# A minibinder for bacterial nicotinamidase, mutation by mutation

Target, a bacterial nicotinamidase: MNEGPALIGWIVDAQVDFMDPQGRLYVKDLGDATDPGATLIVDTLREAAAWMREKCDLLVYTADWHGPEDEEIDLVSPDPLAGTYPPHCMGRSEDASERKGAAIIPEIRPTHPVVLAYDASPNAASVVAAEAVAQRRPVLIQKTRFDVFTGNAATESFLGALQDALGGSLAFVVIGVARDVCVTQAVDGMQARGYAVTAISDATWGLGLEPEVATLARWAQKGRVATLAELREPS

Starting minibinder, 81 residues: DKEEVIDFTIKLLLEGKTAEEVREEVIEYIKENEENFTEEDIKKQGIFLKNLKKLIESQDGDVEFVIYILRKQMKLKQIFQ

The predicted pose of the binder on its target:
Amino acid sequence: MNEGPALIGWIVDAQVDFMDPQGRLYVKDLGDATDPGATLIVDTLREAAAWMREKCDLLVYTADWHGPEDEEIDLVSPDPLAGTYPPHCMGRSEDASERKGAAIIPEIRPTHPVVLAYDASPNAASVVAAEAVAQRRPVLIQKTRFDVFTGNAATESFLGALQDALGGSLAFVVIGVARDVCVTQAVDGMQARGYAVTAISDATWGLGLEPEVATLARWAQKGRVATLAELREPS
Amino acid sequence: DKEEVIDFTIKLLLEGKTAEEVREEVIEYIKENEENFTEEDIKKQGIFLKNLKKLIESQDGDVEFVIYILRKQMKLKQIFQ
Repeated sequence: MNEGPALIGWIVDAQVDFMDPQGRLYVKDLGDATDPGATLIVDTLREAAAWMREKCDLLVYTADWHGPEDEEIDLVSPDPLAGTYPPHCMGRSEDASERKGAAIIPEIRPTHPVVLAYDASPNAASVVAAEAVAQRRPVLIQKTRFDVFTGNAATESFLGALQDALGGSLAFVVIGVARDVCVTQAVDGMQARGYAVTAISDATWGLGLEPEVATLARWAQKGRVATLAELREPS
Repeated sequence: DKEEVIDFTIKLLLEGKTAEEVREEVIEYIKENEENFTEEDIKKQGIFLKNLKKLIESQDGDVEFVIYILRKQMKLKQIFQ
């Protein structure tokens, strides 16, 4: 019997270009040779996604979906201080090999997801939410910015439509990369909108822009932070 | 030189300057130390200053945290070169 909010598994940017050591923007502290990078959590992501498929009412994946003219993409002189990065997750590239970097890694790839396209309107958000709930299909939100709430203009409308379709408020369980960039934007955005958020700390990896301890402490102030093992414990 | 601009920004933060004071003084520092700005340079500087102000304001005066982030972002920029 479900007596609380609908539980949404939220999987941030687990894409080939971020997760593969040969990816175009492999998630690690690139200035730290001892950081093994995001590939280290692939098994934990698989286990967390399996837990989410069993425990959550719906799974939502987010994915960077870039083209060469996107504001966050700089082909010549990327500057993180100005919010730009080298080409990565180029789902809108004319080059098929470049587009492959935008794919969700095989270990957790959704089967036949309902897609909220990077340029979707608020009206499309209602259709996507209703279809996903009716067919029990995962959703894939494409975004062009770190912050999913600004990187896809339909995201907020989608969450509203999801509440309507599921008949209640939402709570989130969050995993993915990068802990200190896209994951933080999702967690902060959800908390700012009043949603209950649980982050699975050992199913995240960072770019090294912020110490892990600081990020987790901040999330714990307004929500819950737990390891996957802690979430599996009875009680 | 972007590294010099970041070093100057850090100095201002350690002196306790407000987000707007930092923005204004960094603009003047850039004007005094750069002679040939392209249109792209000016655009990037504007975005940097906007992001810097937002960062300082969002961290509620946690100067050490802002400095940590700026240093990491600068390191990453250097790696992308």

The site consists mostly of target loops. One, from D74 to P86, presents nonpolar P80, L81 and A82 beside acidic D79. Others contribute L25, D29, L30 and the stretch from G208 to P211, while target helices add D188, A214 and R218. The binder meets this surface mainly with helices 3 and 4.

All structures and binding outcomes here come from computational prediction, with nothing measured. Each round is compared with the template, the best design so far, which is initially the starting sequence.

## Helix 4 and the C-terminus

Round 1. What does Q81->N do at the binder's tail?

Result: Predicted binding is about the same, and the template stays. Glutamine only grazes target S77 and P78, whereas the shorter asparagine hydrogen-bonds to the P78 backbone. Binder N51 loses its hydrogen bond to the backbone of target L81, which may cancel the gain.

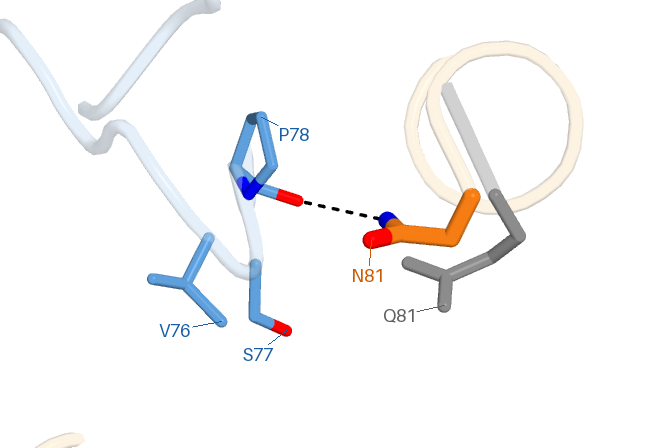
Q81->N, with the old side chain in gray, the new one in orange, and target V76, S77 and P78 in blue. Here and below, any dashes link polar atoms that lie close in one sampled model; the description keeps to bonds found in a majority of the models.

Round 2. Does the hydroxyl added by F65->Y matter?

Result: The variant is a comparable predicted binder and is not kept. Phenylalanine rests against target A214, and tyrosine also reaches P211, an extra contact that seems to count for little.

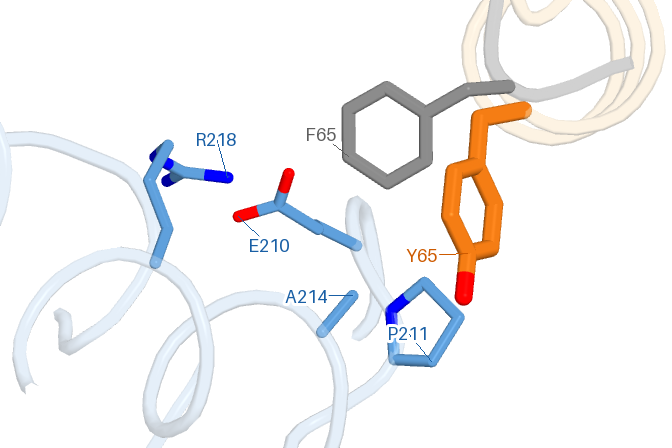
F65->Y beside target E210, P211, A214 and R218.

Round 3. How does helix 4 take L70->Y?

Result: This is a far poorer predicted binder, so L70 stays. Leucine only brushes target L81, and the variant cannot be placed reliably on the target. The contacts do not explain the loss, though the larger ring might disturb the binder's own packing.

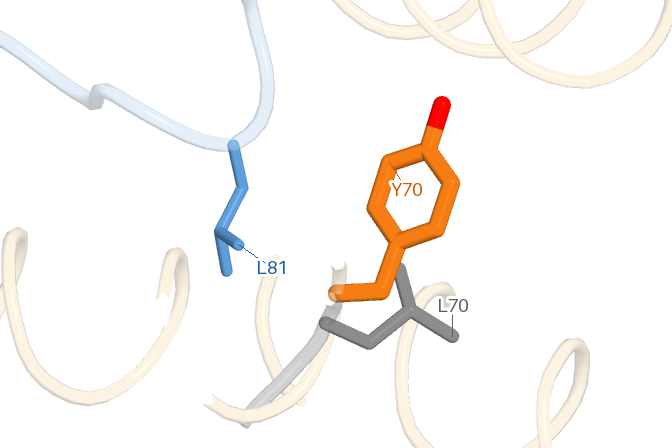
L70->Y near target L81.

Round 4. What follows from Q73->R/L76->I?

Result: The pair makes a much poorer predicted binder and is dropped. In the template, Q73 lies against target L81, and L76 nestles among target L30, P80 and Y85. The variant has no dependable modelled complex; the added charge, the altered branching or both could be responsible.

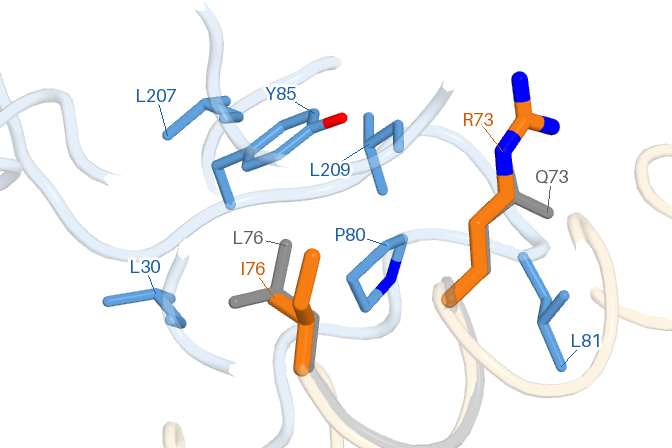
Q73->R/L76->I with target L30, P80, L81 and Y85.

## Around the target's D79 loop

Round 5. What happens at the binder's N-terminus with D1->M?

Result: A far better predicted binder emerges and becomes the template. Aspartate has no stable target contact, while the M1 backbone hydrogen-bonds to target D79. Binder M74 also gains contact with target L81, although binder K2 loses its salt bridge to D79 and binder N51 its bond to L81. Replacing a negative side chain with a flexible, nonpolar one plausibly helps the terminus settle beside the acidic loop.

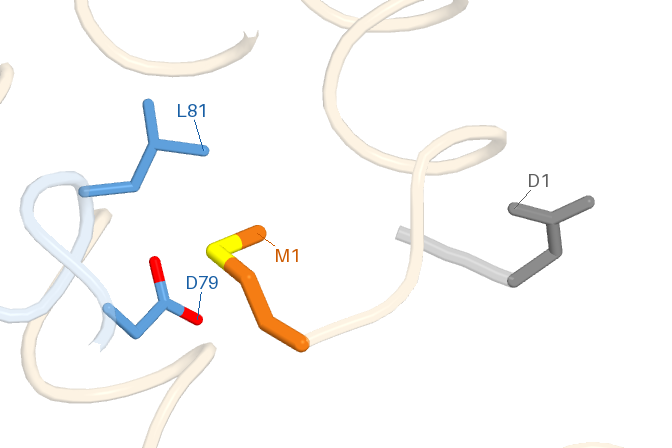
D1->M near target D79 and L81, with the old binder overlaid on the new pose.

Round 6. How does F80->V, late in helix 4, fare?

Result: It yields a far poorer predicted binder, and F80 is retained. The ring touches target L25, P78, P80, Y85 and P86, while the valine variant has no trustworthy placement. Aromatic rings pair well with proline and tyrosine, and valine is probably too small to span this patch.

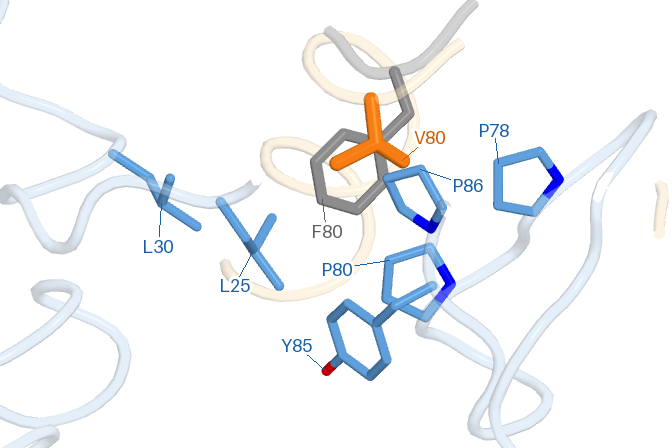
F80->V among target L25, P78, P80, Y85 and P86.

Round 7. What does L76->I do alone?

Result: The design is a much poorer predicted binder, so leucine remains. Isoleucine still meets target L30 and P80 but trades Y85 for L209. New contacts from binder K72 to target G208 and from binder K75 to target G31 do not compensate. Since the two side chains are isomers, shape appears to matter here. This mutation could also suffice to explain round 4.

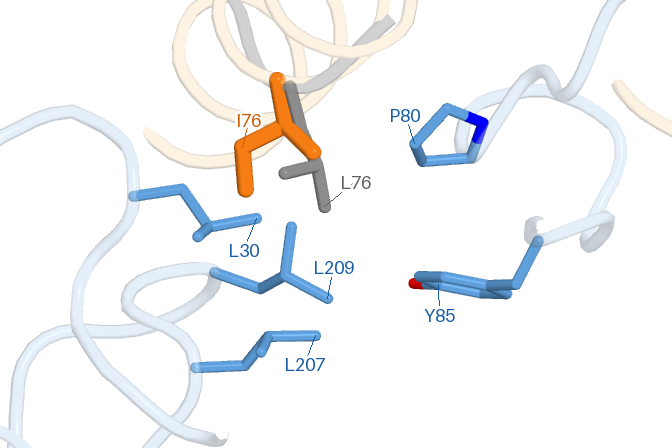
L76->I with target L30, P80, Y85 and L209.

Round 8. What about the neighboring mutations Q73->I/M74->Y?

Result: Together they give a far poorer predicted binder and are set aside. Template Q73 contacts target P80 and L81, and M74 also leans on L81. Both replacements are less flexible and may fit badly, but with the variant's binding position uncertain, neither can be singled out.

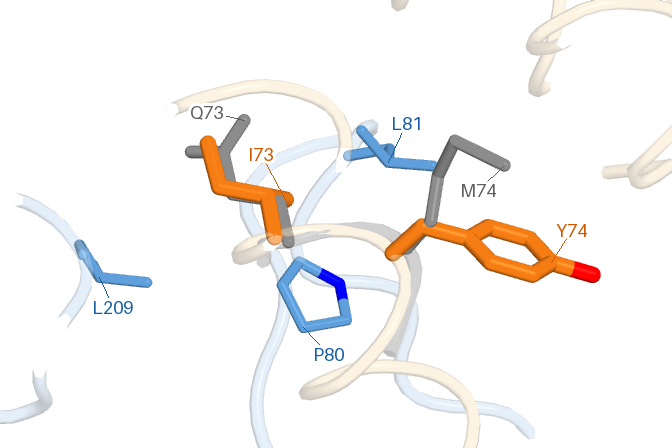
Q73->I/M74->Y beside target P80, L81 and L209.

## Across the site, from target D29 to P211

Round 9. How does the interface respond to Y68->R/K72->V?

Result: The variant is a much poorer predicted binder and is not adopted. Binder Y68 lies against target E210 and P211, while binder K72 forms a salt bridge with target D29 and touches L209. After mutation the binder shifts: R68 pairs with target D188 but sits near the like-charged R218, and V72 meets target F146. The original pair may help hold the binder in position, though their separate roles are unresolved.

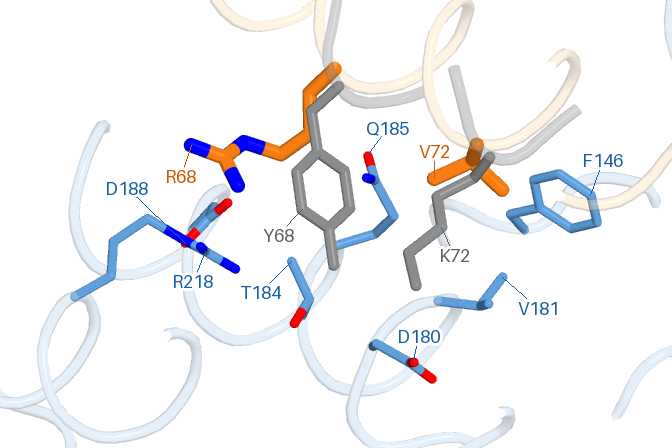
Y68->R/K72->V near target F146, D188 and R218, with the old binder overlaid on the new pose.

Round 10. What is the effect of Q73->V/L76->S?

Result: The template stays, as this is a far poorer predicted binder. Binder Q73 and L76 together cover target L30, P80, L81 and Y85, and the variant finds no reliable arrangement. Small, polar serine probably suits that nonpolar surface badly, but valine's share is unknown.

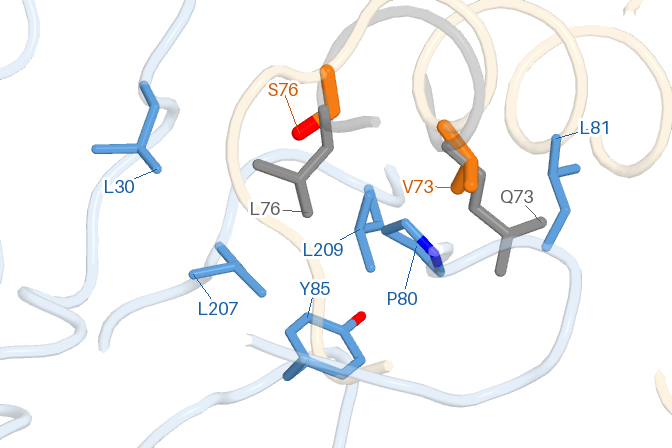
Q73->V/L76->S near target L30, P80, L81 and Y85, with the variant overlaid on the earlier design's pose.

## The target's P78 to P86 stretch

Round 11. What does M1->W do at the N-terminus?

Result: Tryptophan makes a much poorer predicted binder, so M1 is kept. The backbone hydrogen bond to target D79 gives way to a glancing touch. Being uncharged is apparently not enough, and the bulky ring may keep the backbone from approaching.

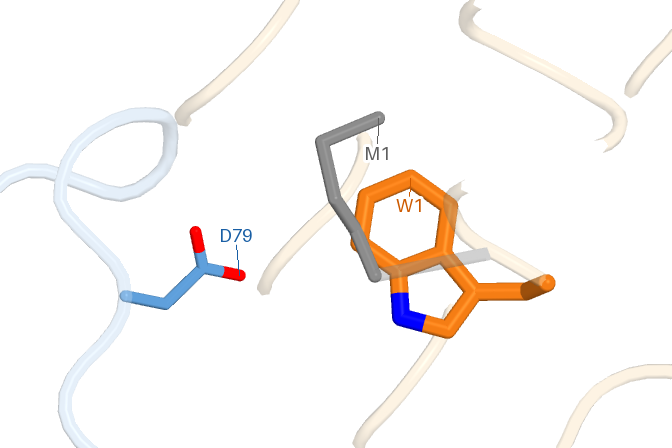
M1->W near target D79, with the old binder overlaid on the new pose.

Round 12. How does I69->L/F80->L compare?

Result: It is a far poorer predicted binder and is discarded. Binder position 69 touches target E210 either way, while L80 keeps most of the ring's contacts but misses target L25. Binder Q59, Q73 and M74 also lose contacts with target E210, P80 and L81, respectively. Round 6 points to the missing ring as the likelier cause, without excluding I69->L.

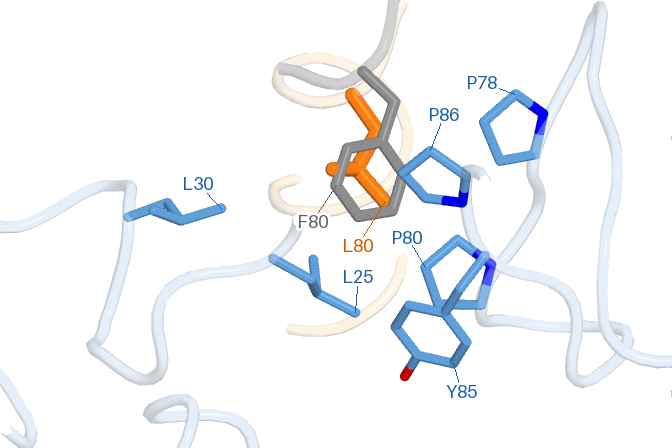
F80->L among target L25, P78, P80, Y85 and P86.

Round 13. What comes of K77->T in helix 4?

Result: The variant is a poorer predicted binder, and lysine stays. K77 lies along target D79 and P80 and forms a salt bridge with D79. Threonine touches and hydrogen-bonds to D79 but no longer reaches P80.

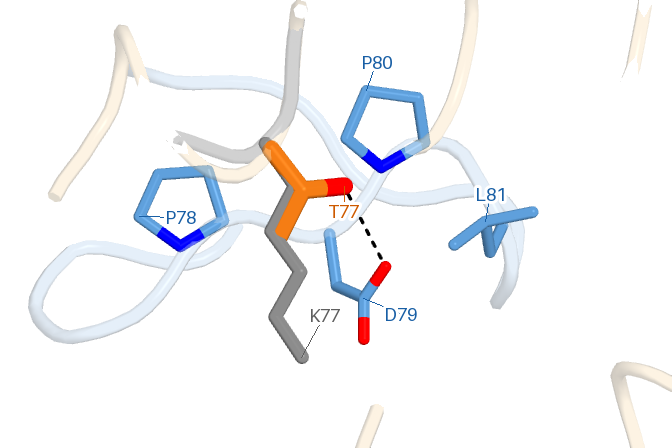
K77->T beside target P78, D79, P80 and L81.

Round 14. And K77->V at the same position?

Result: This is an equivalent predicted binder, leaving the template unchanged. Valine gives up the salt bridge and target P80, yet contacts target D79 and L81. The charge therefore seems dispensable. Nonpolar contact with P80 or L81, which lysine and valine make and threonine lacks, may matter more.

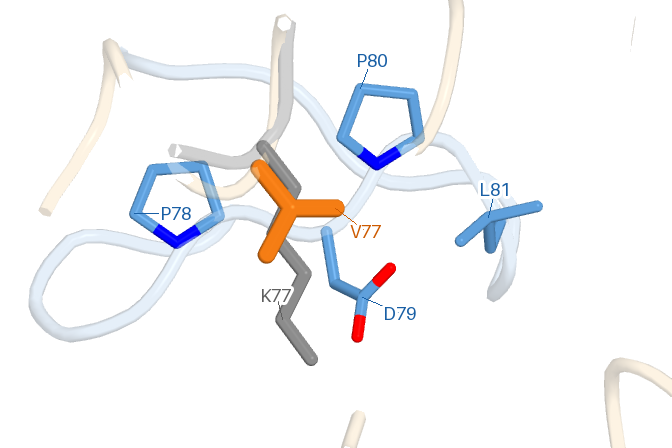
K77->V beside target P78, D79, P80 and L81.

## The flanks of the interface

Round 15. Does K75->R change anything?

Result: Predicted binding holds roughly level, so K75 remains. Lysine only skims target G31, and arginine makes no lasting contact, consistent with a peripheral position. Binder Q59 and I69 lose their contacts with target E210 at no evident cost.

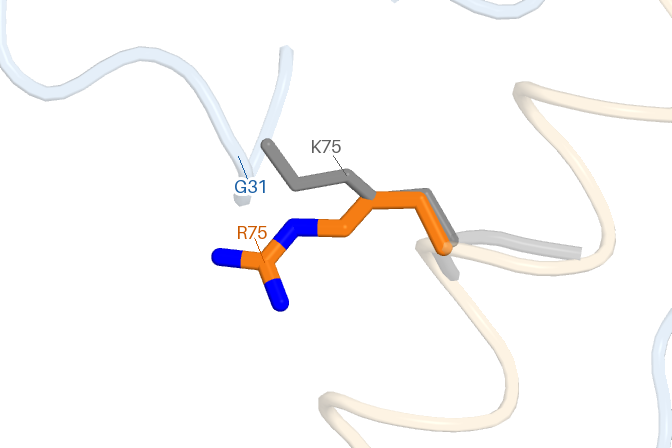
K75->R near target G31.

Round 16. What does I6->F do in helix 1?

Result: The mutation gives a better predicted binder, which becomes the template. Both side chains rest on target L81, and binder Q59 and I69 lose touch with target E210. The contacts alone do not explain the gain, though a broad ring may cover the leucine more fully.

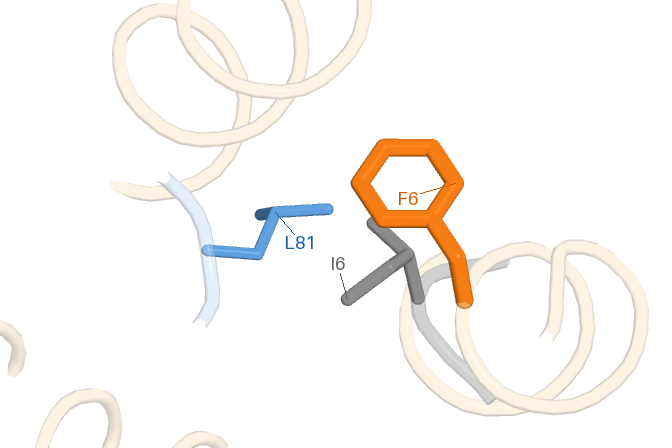
I6->F against target L81.

Round 17. How does S58->R/F65->M, spanning helices 3 and 4, turn out?

Result: The pair produces a better predicted binder and is carried forward. Binder S58 has no steady partner, whereas R58 reaches target T184 and R218 and forms a salt bridge with D188, despite R218's positive charge. Binder M65 keeps the ring's contacts with target P211 and A214 but releases E210, which binder Q59 and I69 regain. The salt bridge is a plausible contributor, but neither mutation is tested alone.

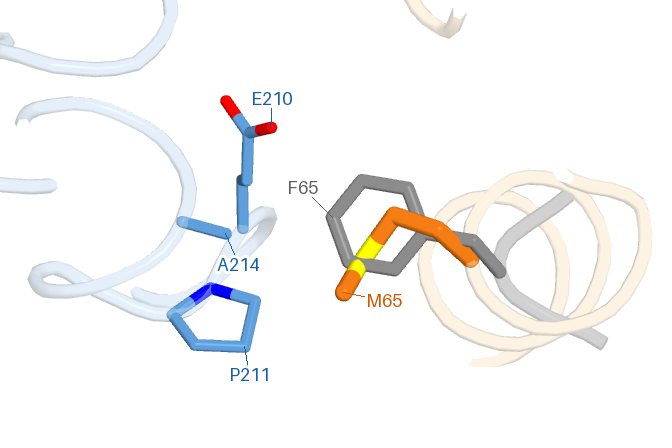
F65->M beside target E210, P211 and A214.

## The whole interface

The best design carries D1->M/I6->F/S58->R/F65->M and is a far better predicted binder than the start, with a confidently modelled interface.

Final sequence: MKEEVFDFTIKLLLEGKTAEEVREEVIEYIKENEENFTEEDIKKQGIFLKNLKKLIERQDGDVEMVIYILRKQMKLKQIFQ

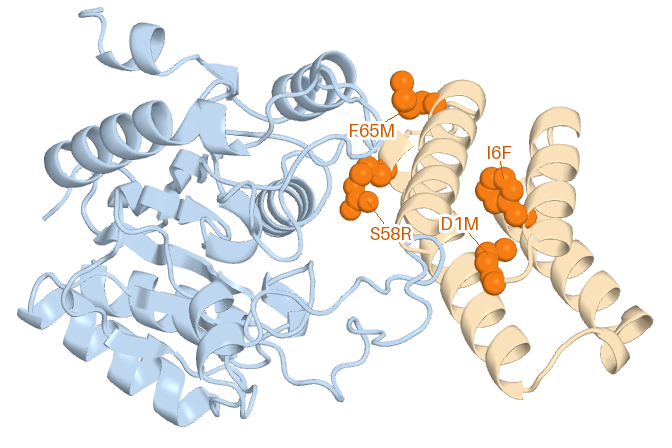
The final complex, with the target in pale blue, the binder in pale orange and the side chains that differ from the start as orange spheres.

## What this target wants from a binder

The predictions favor a closely fitted nonpolar center on helix 4: leucine at binder position 76 against target L30, P80 and Y85, and phenylalanine at 80 across the proline-rich patch and L25. They also favor methionine at position 1, with its backbone bonded to target D79, and phenylalanine at 6, joining binder F48 and M74 around target L81.

Around that center, they favor keeping binder Y68 by target P211 together with binder K72 by target D29, and adding R58, which pairs with target D188, together with M65. Binder position 77 accepts lysine or valine, while the conservative swaps at 65, 75 and 81 make little difference.

The predictions argue against smaller aliphatic residues at binder position 80, isoleucine at 76, tryptophan at 1, tyrosine at 70 and threonine at 77. Every variant that replaces binder Q73 also fares badly, but each carries a second mutation, so keeping that glutamine is a precaution.